User: The target is a novel toxin 16 domain-containing protein from Bradyrhizobium sp., possibly just one domain of it, and the binder is an antibody Fv. What chemical problem does the site pose?

Target: MVAVQQCSDAVKNFLQNNVNQICKPYPRRCRPGDSCQSMDDRIVQFSQCANARKTIDDVCFGGGDYGHQIAYTSARQDAAICVGLTPTAHRHDDS

Starting design: VH: EVQLLESGGGLVQPGGSLRLSCAASGFTVSSNNMTWVRQAPGKGLEWVSSIRFIGNFTYYADSVKGRFTISRDNSKNTLYLQMNSLRAEDTAVYYCAKDIVYLDNGEVDGLWGRGTLVTVSS VL: DIQMTQSPSSLSASVGDRVTITCRASQSVDSDLNWYQQKPGKAPKLLIYAASNLQSGVPSRFSGSGSGTDFTLTISSLQPEDFATYYCQQDYDVPYTFGQGTKLEIK

In silico complex, binder last:
């Protein structure tokens, strides 16, 4: 059930620190009516968090850690929500 | 030695501006989320602003939004708080802090500077 | 915004007493709750992070517990150097709000 750690403690601690710092604060979900810049910012934040979760899982747990997988999936879904709203809300000059 | 040292506090009139600096040593500002917290005389702690190390996303308390700007200069390993349109209620000791990170190896976490006093008074 | 309410606002205790301070969040903060100690004229000092993890260099008489909305800081046997003001803080979501503080005084 719990995946076996496959990396050194130093590597795990480094990657876990990245997760803790990159995924906080966790952004609210995109909504219709959010500005293009706000949606782009949230896509970046959710994607960075997902990548951090995938990296520690892959490097330290062979991609099998349940907690990191759920958090990865949630962050990917939150980014996808923003992507799905961006073409309809996006102005090419909203920066 | 790992430390944070704030500077730039002082006496300023309402409507004035002040820039606080927080010099870091023993770690890099560019690799850490950083935070400003303030404490008015005889009062509790109040979060002011944070900056993420990736993407330079910034966050502000409602009481300071639009007036204060958090920033950093990676070449000087220094965090800044630019304070504009100062009000009497901004009078406080301002602390710079490294955001908390979980470390299994017993390294120091939750590092705070000793603070710098800002007094806003006519 | 997530409000953090500490109880009690102040208390008096004697050296050797067991002391419990509570912190309640207005909504779940999972385990993203920190405890700080502050003495007059000094910066706050981290005691407990992520609800129950003892910061390096902090005596083992300090412990933290809880998750969600209800959190507790316990000092198992009060020492003279423990008389201070204690703050909880959530770092789950911005603004990273603090409790109003609990002043612990010598009886």
């Amino acid at each position: 059930m719990v995946a076996v750690q496959q990396c050194s403690d130093a590597v795990k601690n480094f990657l876990q620190n990245n997760v803790n710092q990159i995924c906080k604060p966790y952004p609210r979900r995109c909504r219709p009516g959010d500005s293009c810049q706000s949606m782009d910012d949230r896509i970046v934040q959710f994607s960075q968090c997902a990548n951090a979760r995938k990296t520690i899982d892959d490097v330290c747990f062979g991609g099998g850690d349940y907690g990191h997988q759920i958090a990865y999936t949630s962050a990917r879904q939150d980014a996808a929500i923003c992507v799905g709203l961006t073409p309809t809300a996006h102005r090419h000059d909203d920066s | 030695e790992v430390q944070l040292l704030e500077s730039g506090g002082g006496l300023v009139q309402p409507g004035g501006s002040l820039r606080l600096s927080c010099a870091a040593s023993g770690f890099t500002v560019s690799s850490n989320n950083m935070t400003w917290v303030r404490q008015a005389p005889g009062k509790g702690l109040e979060w002011v602003s944070s900056i993420r190390f990736i993407g330079n996303f910034t966050y502000y308390a409602d009481s300071v939004k639009g007036r204060f700007t958090i920033s950093r200069d990676n070449s000087k390993n220094t965090l800044y708080l630019q304070m504009n349109s100062l009000r009497a209620e901004d009078t406080a000791v301002y602390y710079c802090a490294k955001d908390i990170v979980y470390l299994d190896n017993g390294e120091v976490d939750g590092l705070w500077g000793r603070g710098t006093l800002v007094t806003v008074s006519s | 915004d997530i409000q953090m309410t500490q109880s009690p606002s102040s208390l008096s205790a004697s050296v050797g007493d067991r002391v419990t301070i509570t912190c309640r969040a207005s909504q779940s903060v999972d385990s993203d709750l920190n405890w700080y100690q502050q003495k007059p004229g000094k910066a706050p000092k981290l005691l407990i992070y992520a609800a129950s993890n003892l910061q390096s260099g902090v005596p083992s008489r300090f412990s933290g517990s809880g998750s969600g909305t209800d959190f507790t800081l316990t000092i198992s046997s009060l020492q003279p150097e423990d008389f201070a003001t204690y703050y909880c803080q959530q770092d789950y979501d911005v603004p990273y709000t603090f409790g109003q503080g609990t002043k612990l005084e010598i009886k």

Advisor: The site is mostly polar, with helices rich in asparagine and glutamine beside a basic loop. Burying such groups strips away their water, so a binder has to supply replacement hydrogen bonds, and it finds little hydrophobic surface to grip. All structures and outcomes here are computed, not measured. Numbering runs sequentially along each chain; binder residues carry VH or VL, and the others are the target's.

User: Is VH F53W with VL V94L expected to bind better or worse than the starting design?

Advisor: Worse; predicted binding drops. VH Phe53 rests against Gln21 and Ile22, while VL Val94 only grazes Pro25. Both replacements are bulkier and may crowd the site, but the variant has no reliable placement to check.

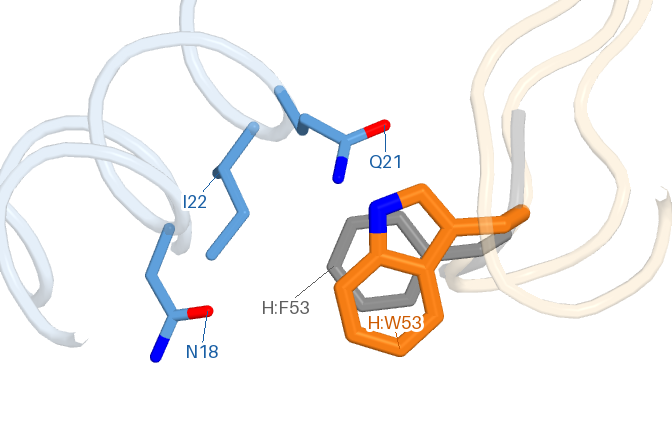
VH F53W near target Asn18, Gln21 and Ile22, with the old side chain gray, the new one orange and target residues blue. These views use one predicted model apiece and draw its polar contacts as dashes; some don't hold up in repeat predictions, and the text doesn't count them.

User: Rate VH V101P with VL V94A.

Advisor: Most likely harmful to predicted binding. VH Val101 lies against Asn17 and Gln21, and proline could distort its loop, CDR-H3. Alanine trims the marginal VL contact with Pro25. The binding geometry becomes uncertain.

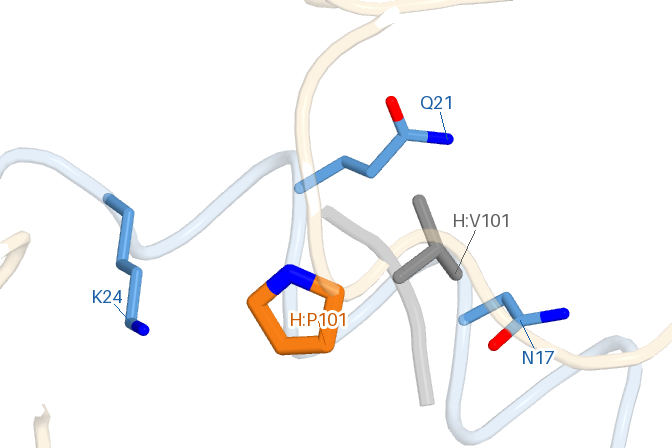
VH V101P, laid onto the earlier pose, near target Asn17, Gln21 and Lys24.

User: How does VH N33T/R52L stack up?

Advisor: Behind the working design, as modelled. VH Asn33 trades hydrogen bonds with Gln21, and VH Arg52 donates to Gln48 and the Ile22 backbone. Threonine has less reach and leucine's side chain cannot hydrogen-bond, which may be why no convincing complex emerges.

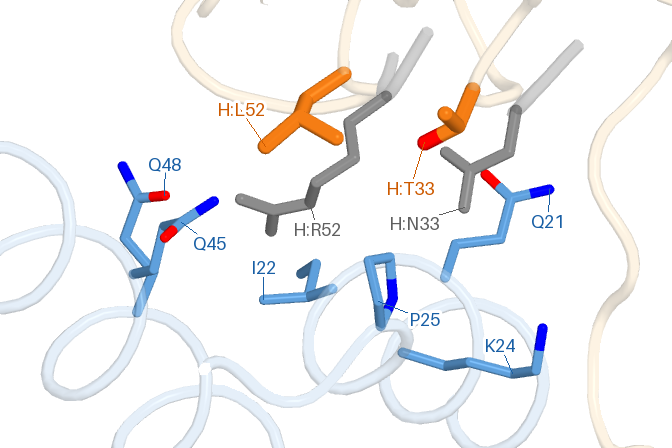
VH N33T/R52L near target Gln21, Ile22 and Gln48.

User: Characterise the effect of VH S31Q/R52H.

Advisor: Unfavourable: computed binding suffers, and the pose is unresolved. VH Ser31 bonds to Gln21 through its backbone, which glutamine could in principle also do. Histidine may be too short for the bonds VH Arg52 makes, though neither substitution is tested alone.

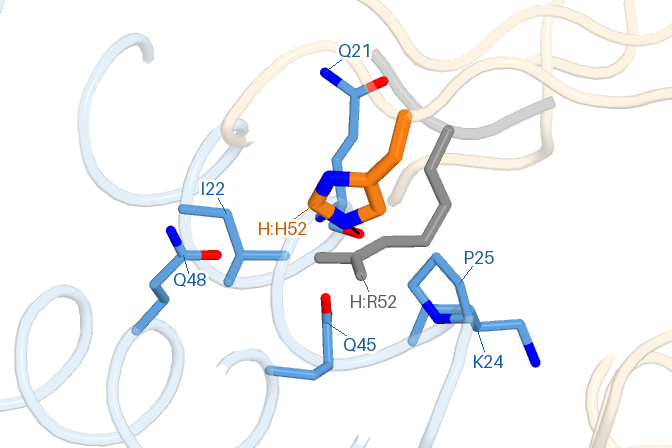
VH R52H near target Ile22, Gln45 and Gln48.

User: Where does VH I54P/V101K stand?

Advisor: Behind the working design in the predictions, with no dependable pose. VH Ile54 covers Ile22 and Gln48, and proline constrains the backbone there. Lysine brings a long, charged chain where VH Val101 fits against Asn17 and Gln21. Either could spoil the packing.

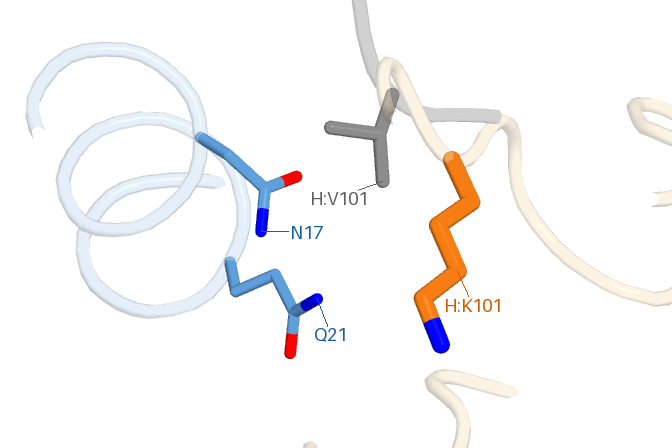
VH V101K near target Asn17 and Gln21.

User: Does VH I54T with VL D32E favour or disfavour binding?

Advisor: It is predicted to disfavour it. Threonine offers Ile22 less hydrophobic surface. Glutamate keeps the charge that pairs VL Asp32 with Lys24, but extends it farther. The complex is too uncertain to show which matters.

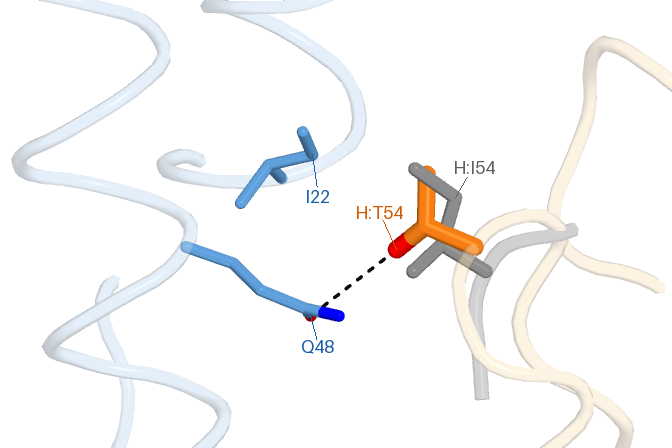
VH I54T near target Ile22 and Gln48.

User: Should VH F53W/D104P bind better or worse?

Advisor: Worse, by prediction, and without a settled pose. Tryptophan again enlarges the ring against Gln21 and Ile22. VH Asp104 forms a salt bridge with Lys12 and touches Asn13; proline removes that charge and may bend the loop.

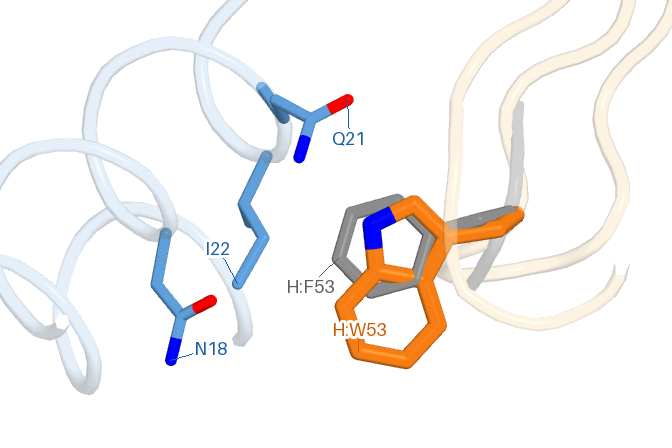
VH F53W, laid onto the earlier pose, near target Asn18, Gln21 and Ile22.

User: Rate VH I54L/L103N.

Advisor: Strongly beneficial in the predictions, so it becomes the working design. VH Leu54 keeps isoleucine's contacts with Ile22 and Gln48. VH Leu103 has no consistent partner, whereas asparagine there lies against Asn20, plausibly a better match for this polar helix.

Elsewhere, VH Val101 reaches Asn20, VH Asp104 swaps Lys12 for Arg53, and VL Asp93 gains a salt bridge with Arg31, while VH Ser31 loses its bond to Gln21. The credit cannot be split between the substitutions.

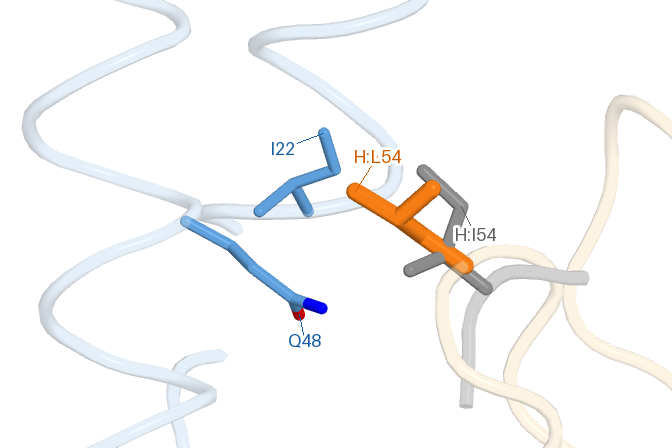
VH I54L near target Ile22 and Gln48.

User: How does VH R52K/F53K compare with that?

Advisor: Far behind on predicted binding, with no credible placement. VH Arg52 bonds to the Ile22 backbone, and VH Phe53 spreads over Asn18, Gln21 and Ile22. Lysine preserves arginine's charge but not its flat guanidinium, and is probably a poor stand-in for an aromatic ring.

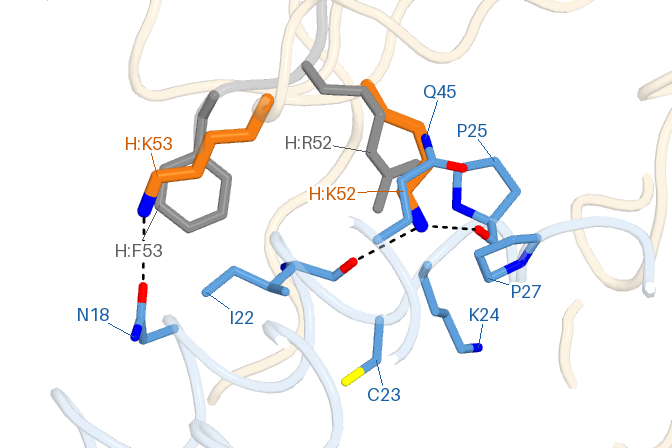
VH R52K/F53K near target Asn18, Ile22 and Gln45.

User: Characterise VH N33S/N103S.

Advisor: Very unfavourable: modelled binding suffers badly, and the orientation is unclear. Both amides become shorter hydroxyl side chains, which may not reach the Gln21 backbone from VH 33 or Asn20 from VH 103.

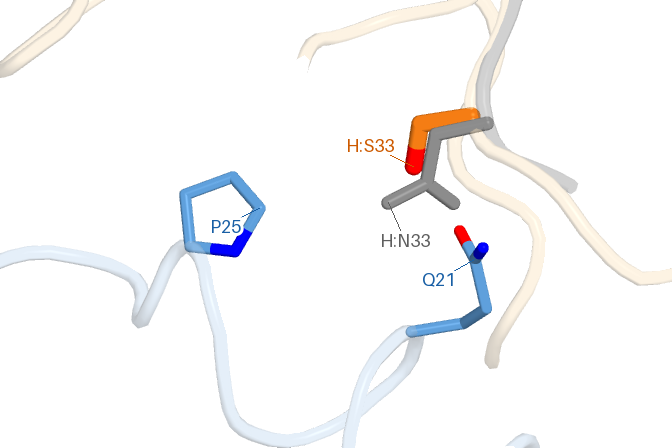
VH N33S, laid onto the earlier pose, near target Gln21 and Pro25.

User: Where does VH N33H/F53A stand?

Advisor: Far behind the working design, as computed. The pose shifts. VH His33 bonds to the backbones of Gln21 and Lys24 and leans on Lys24 and Pro25, but VH Ala53 keeps none of phenylalanine's steady contacts. VH Asn32 also lets go of Gln21, and VH Leu54 of Ile22. The new loop contacts apparently cannot repay the lost grip on the helix.

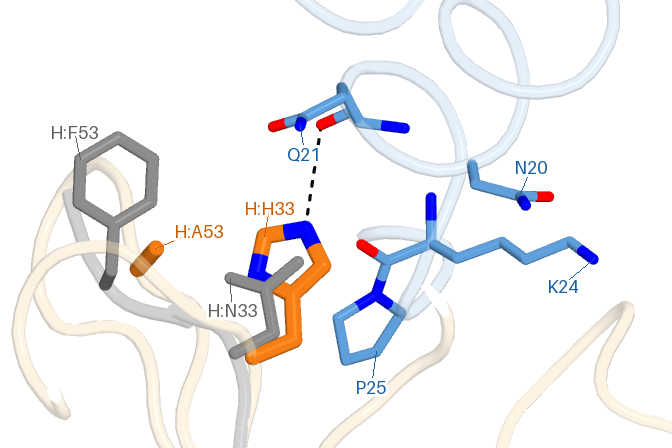
VH N33H/F53A, with the old binder laid onto the new pose, near target Gln21, Lys24 and Pro25.

User: Does VH G55S/G110N favour or disfavour binding?

Advisor: It favours predicted binding and is carried forward as the working design. Neither glycine has a lasting contact. VH Ser55 just brushes Val44 and Gln48, and VH Asn110 still has no partner, so direct contacts explain little.

Replacing flexible glycines may reshape the loops. VH Tyr59 now hydrogen-bonds and packs with Asp41, and VH Asp104 bonds to Gln16. Meanwhile VH Arg52 and VH Leu54 release Ile22, and VH Phe57 leaves Gln45.

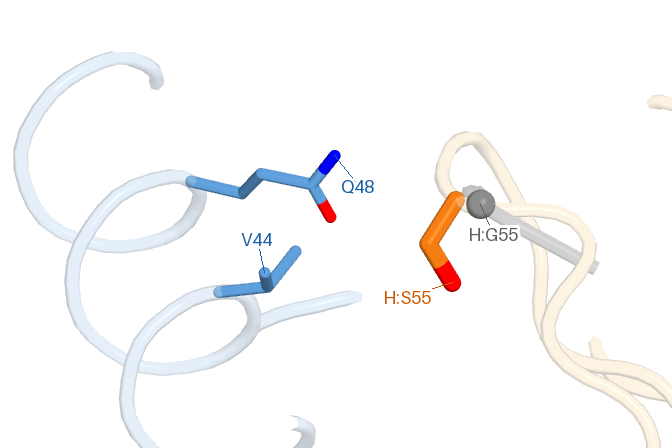
VH G55S near target Val44 and Gln48.

User: Would VH S31T/N103H bind better or worse than that?

Advisor: Much worse; predicted binding falls steeply. VH Ser31 now bonds to Asn17 through its backbone, and VH Asn103 only skims Asn20. Larger side chains might crowd the helix, but these modest contacts and an undetermined new pose leave the size of the drop unexplained.

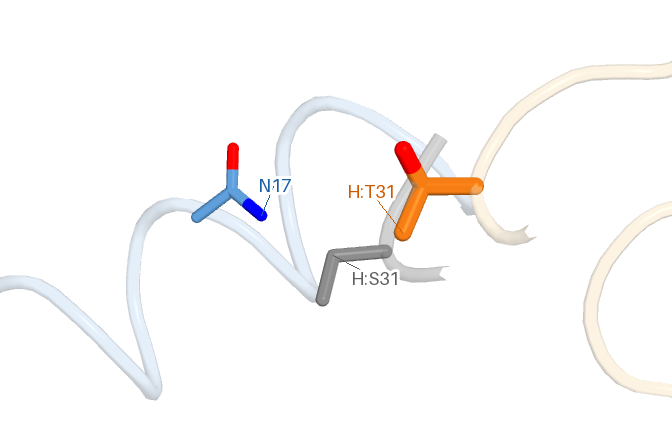
VH S31T near target Asn17.

User: Rate VH F57L/D104I.

Advisor: Very harmful, by prediction, with no trustworthy pose. VH Phe57 lies across Asp41 and Val44, where leucine offers a smaller face. VH Asp104 bonds to Gln16 and pairs with Lys24, and isoleucine's side chain can do neither.

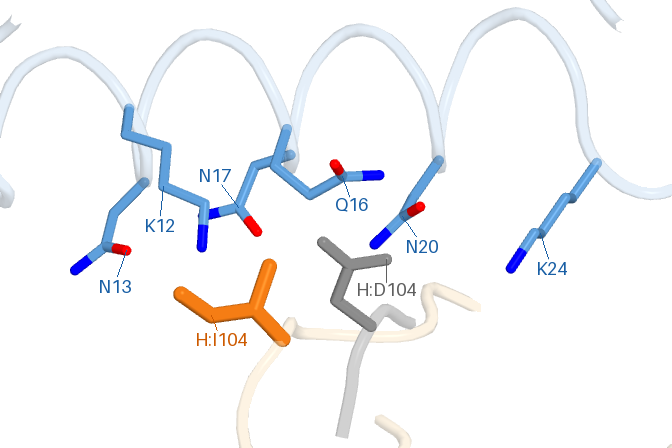
VH D104I near target Gln16, Asn20 and Lys24.

User: How does VH N33H/F53P stack up?

Advisor: Far behind in the modelling, and the binder finds no clear position. Histidine again replaces the amide that bonds with Gln21. Proline, like alanine, removes the aromatic cover over Asn18, Gln21 and Ile22, and may also strain CDR-H2.

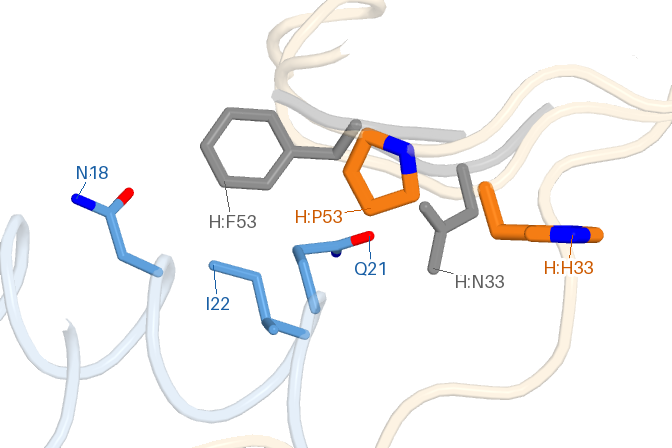
VH F53P/N33H, laid onto the earlier pose, near target Asn18, Gln21 and Ile22.

User: Characterise VH F57L/D104V.

Advisor: Strongly unfavourable for computed binding, with the pose again in doubt. Valine, like isoleucine, offers Gln16 and Lys24 no polar partner. Both trials also include VH F57L, however, so the lost ring could be responsible instead.

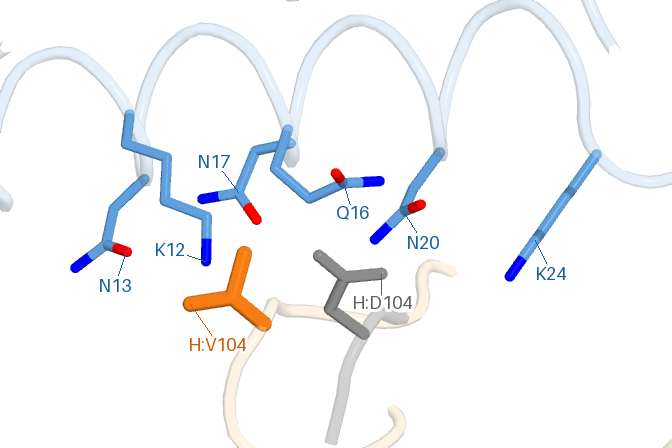
VH D104V near target Gln16, Asn20 and Lys24.

User: Where does VH S31T/N33A stand?

Advisor: Far behind the working design in predicted binding, with no firm geometry. Threonine adds a branch beside the backbone bond to Asn17. Alanine removes the amide VH Asn33 presents to the Gln21 backbone, a plausible cost given the other trials at that position.

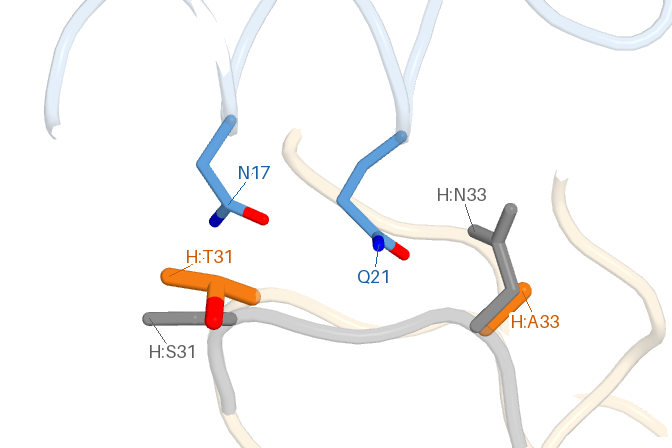
VH S31T/N33A near target Asn17 and Gln21.

User: Which design is best overall?

Advisor: The one carrying VH I54L/G55S/L103N/G110N. It is predicted to bind far better than the starting design, though its modelled interface is only moderately confident.

Final design: VH: EVQLLESGGGLVQPGGSLRLSCAASGFTVSSNNMTWVRQAPGKGLEWVSSIRFLSNFTYYADSVKGRFTISRDNSKNTLYLQMNSLRAEDTAVYYCAKDIVYNDNGEVDNLWGRGTLVTVSS VL: DIQMTQSPSSLSASVGDRVTITCRASQSVDSDLNWYQQKPGKAPKLLIYAASNLQSGVPSRFSGSGSGTDFTLTISSLQPEDFATYYCQQDYDVPYTFGQGTKLEIK

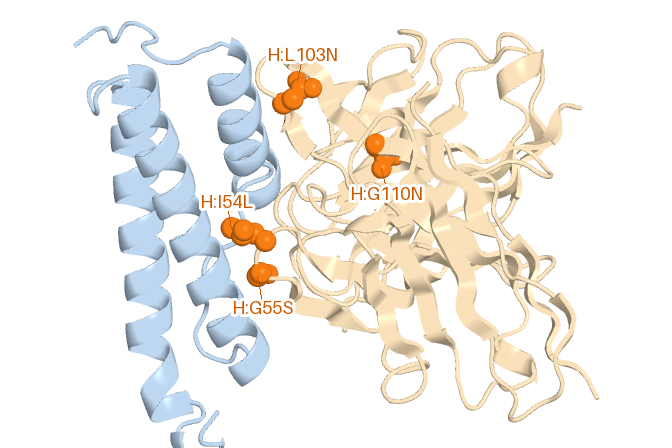
The whole final complex, with the target pale blue, the binder pale orange and side chains that differ from the start as orange spheres.

User: What does this target want from a binder?

Advisor: The predictions favour enclosing Gln21, with asparagines at VH 32 and 33 for hydrogen bonds and VH Phe53 and VH Val101 for packing. Along the other helix, they favour VH Arg52 against Gln45, VH Leu54 against Gln48, VH Phe57 over Asp41 and Val44, and the VH Tyr59 hydroxyl at Asp41. Serine at VH 31 and 55 and asparagine at VH 103 and 110 complete the preferred set.

The basic residues meet acids and aromatic rings in the final model. VH Asp104 pairs with Lys24, and VL Asp93 with Arg28, Arg31 and Arg42. VH Tyr102 lies along Lys24 and Pro25, bonding backbone to backbone with Lys24, and VL Tyr92 rests on Arg28 and Arg31.

The predictions argue against replacing VH Asn33, Arg52 or Phe53, putting proline at contact positions, or combining the loss of the VH 57 ring with a hydrophobic VH 104. Every trial changes a pair of residues, so each single-position preference remains an inference.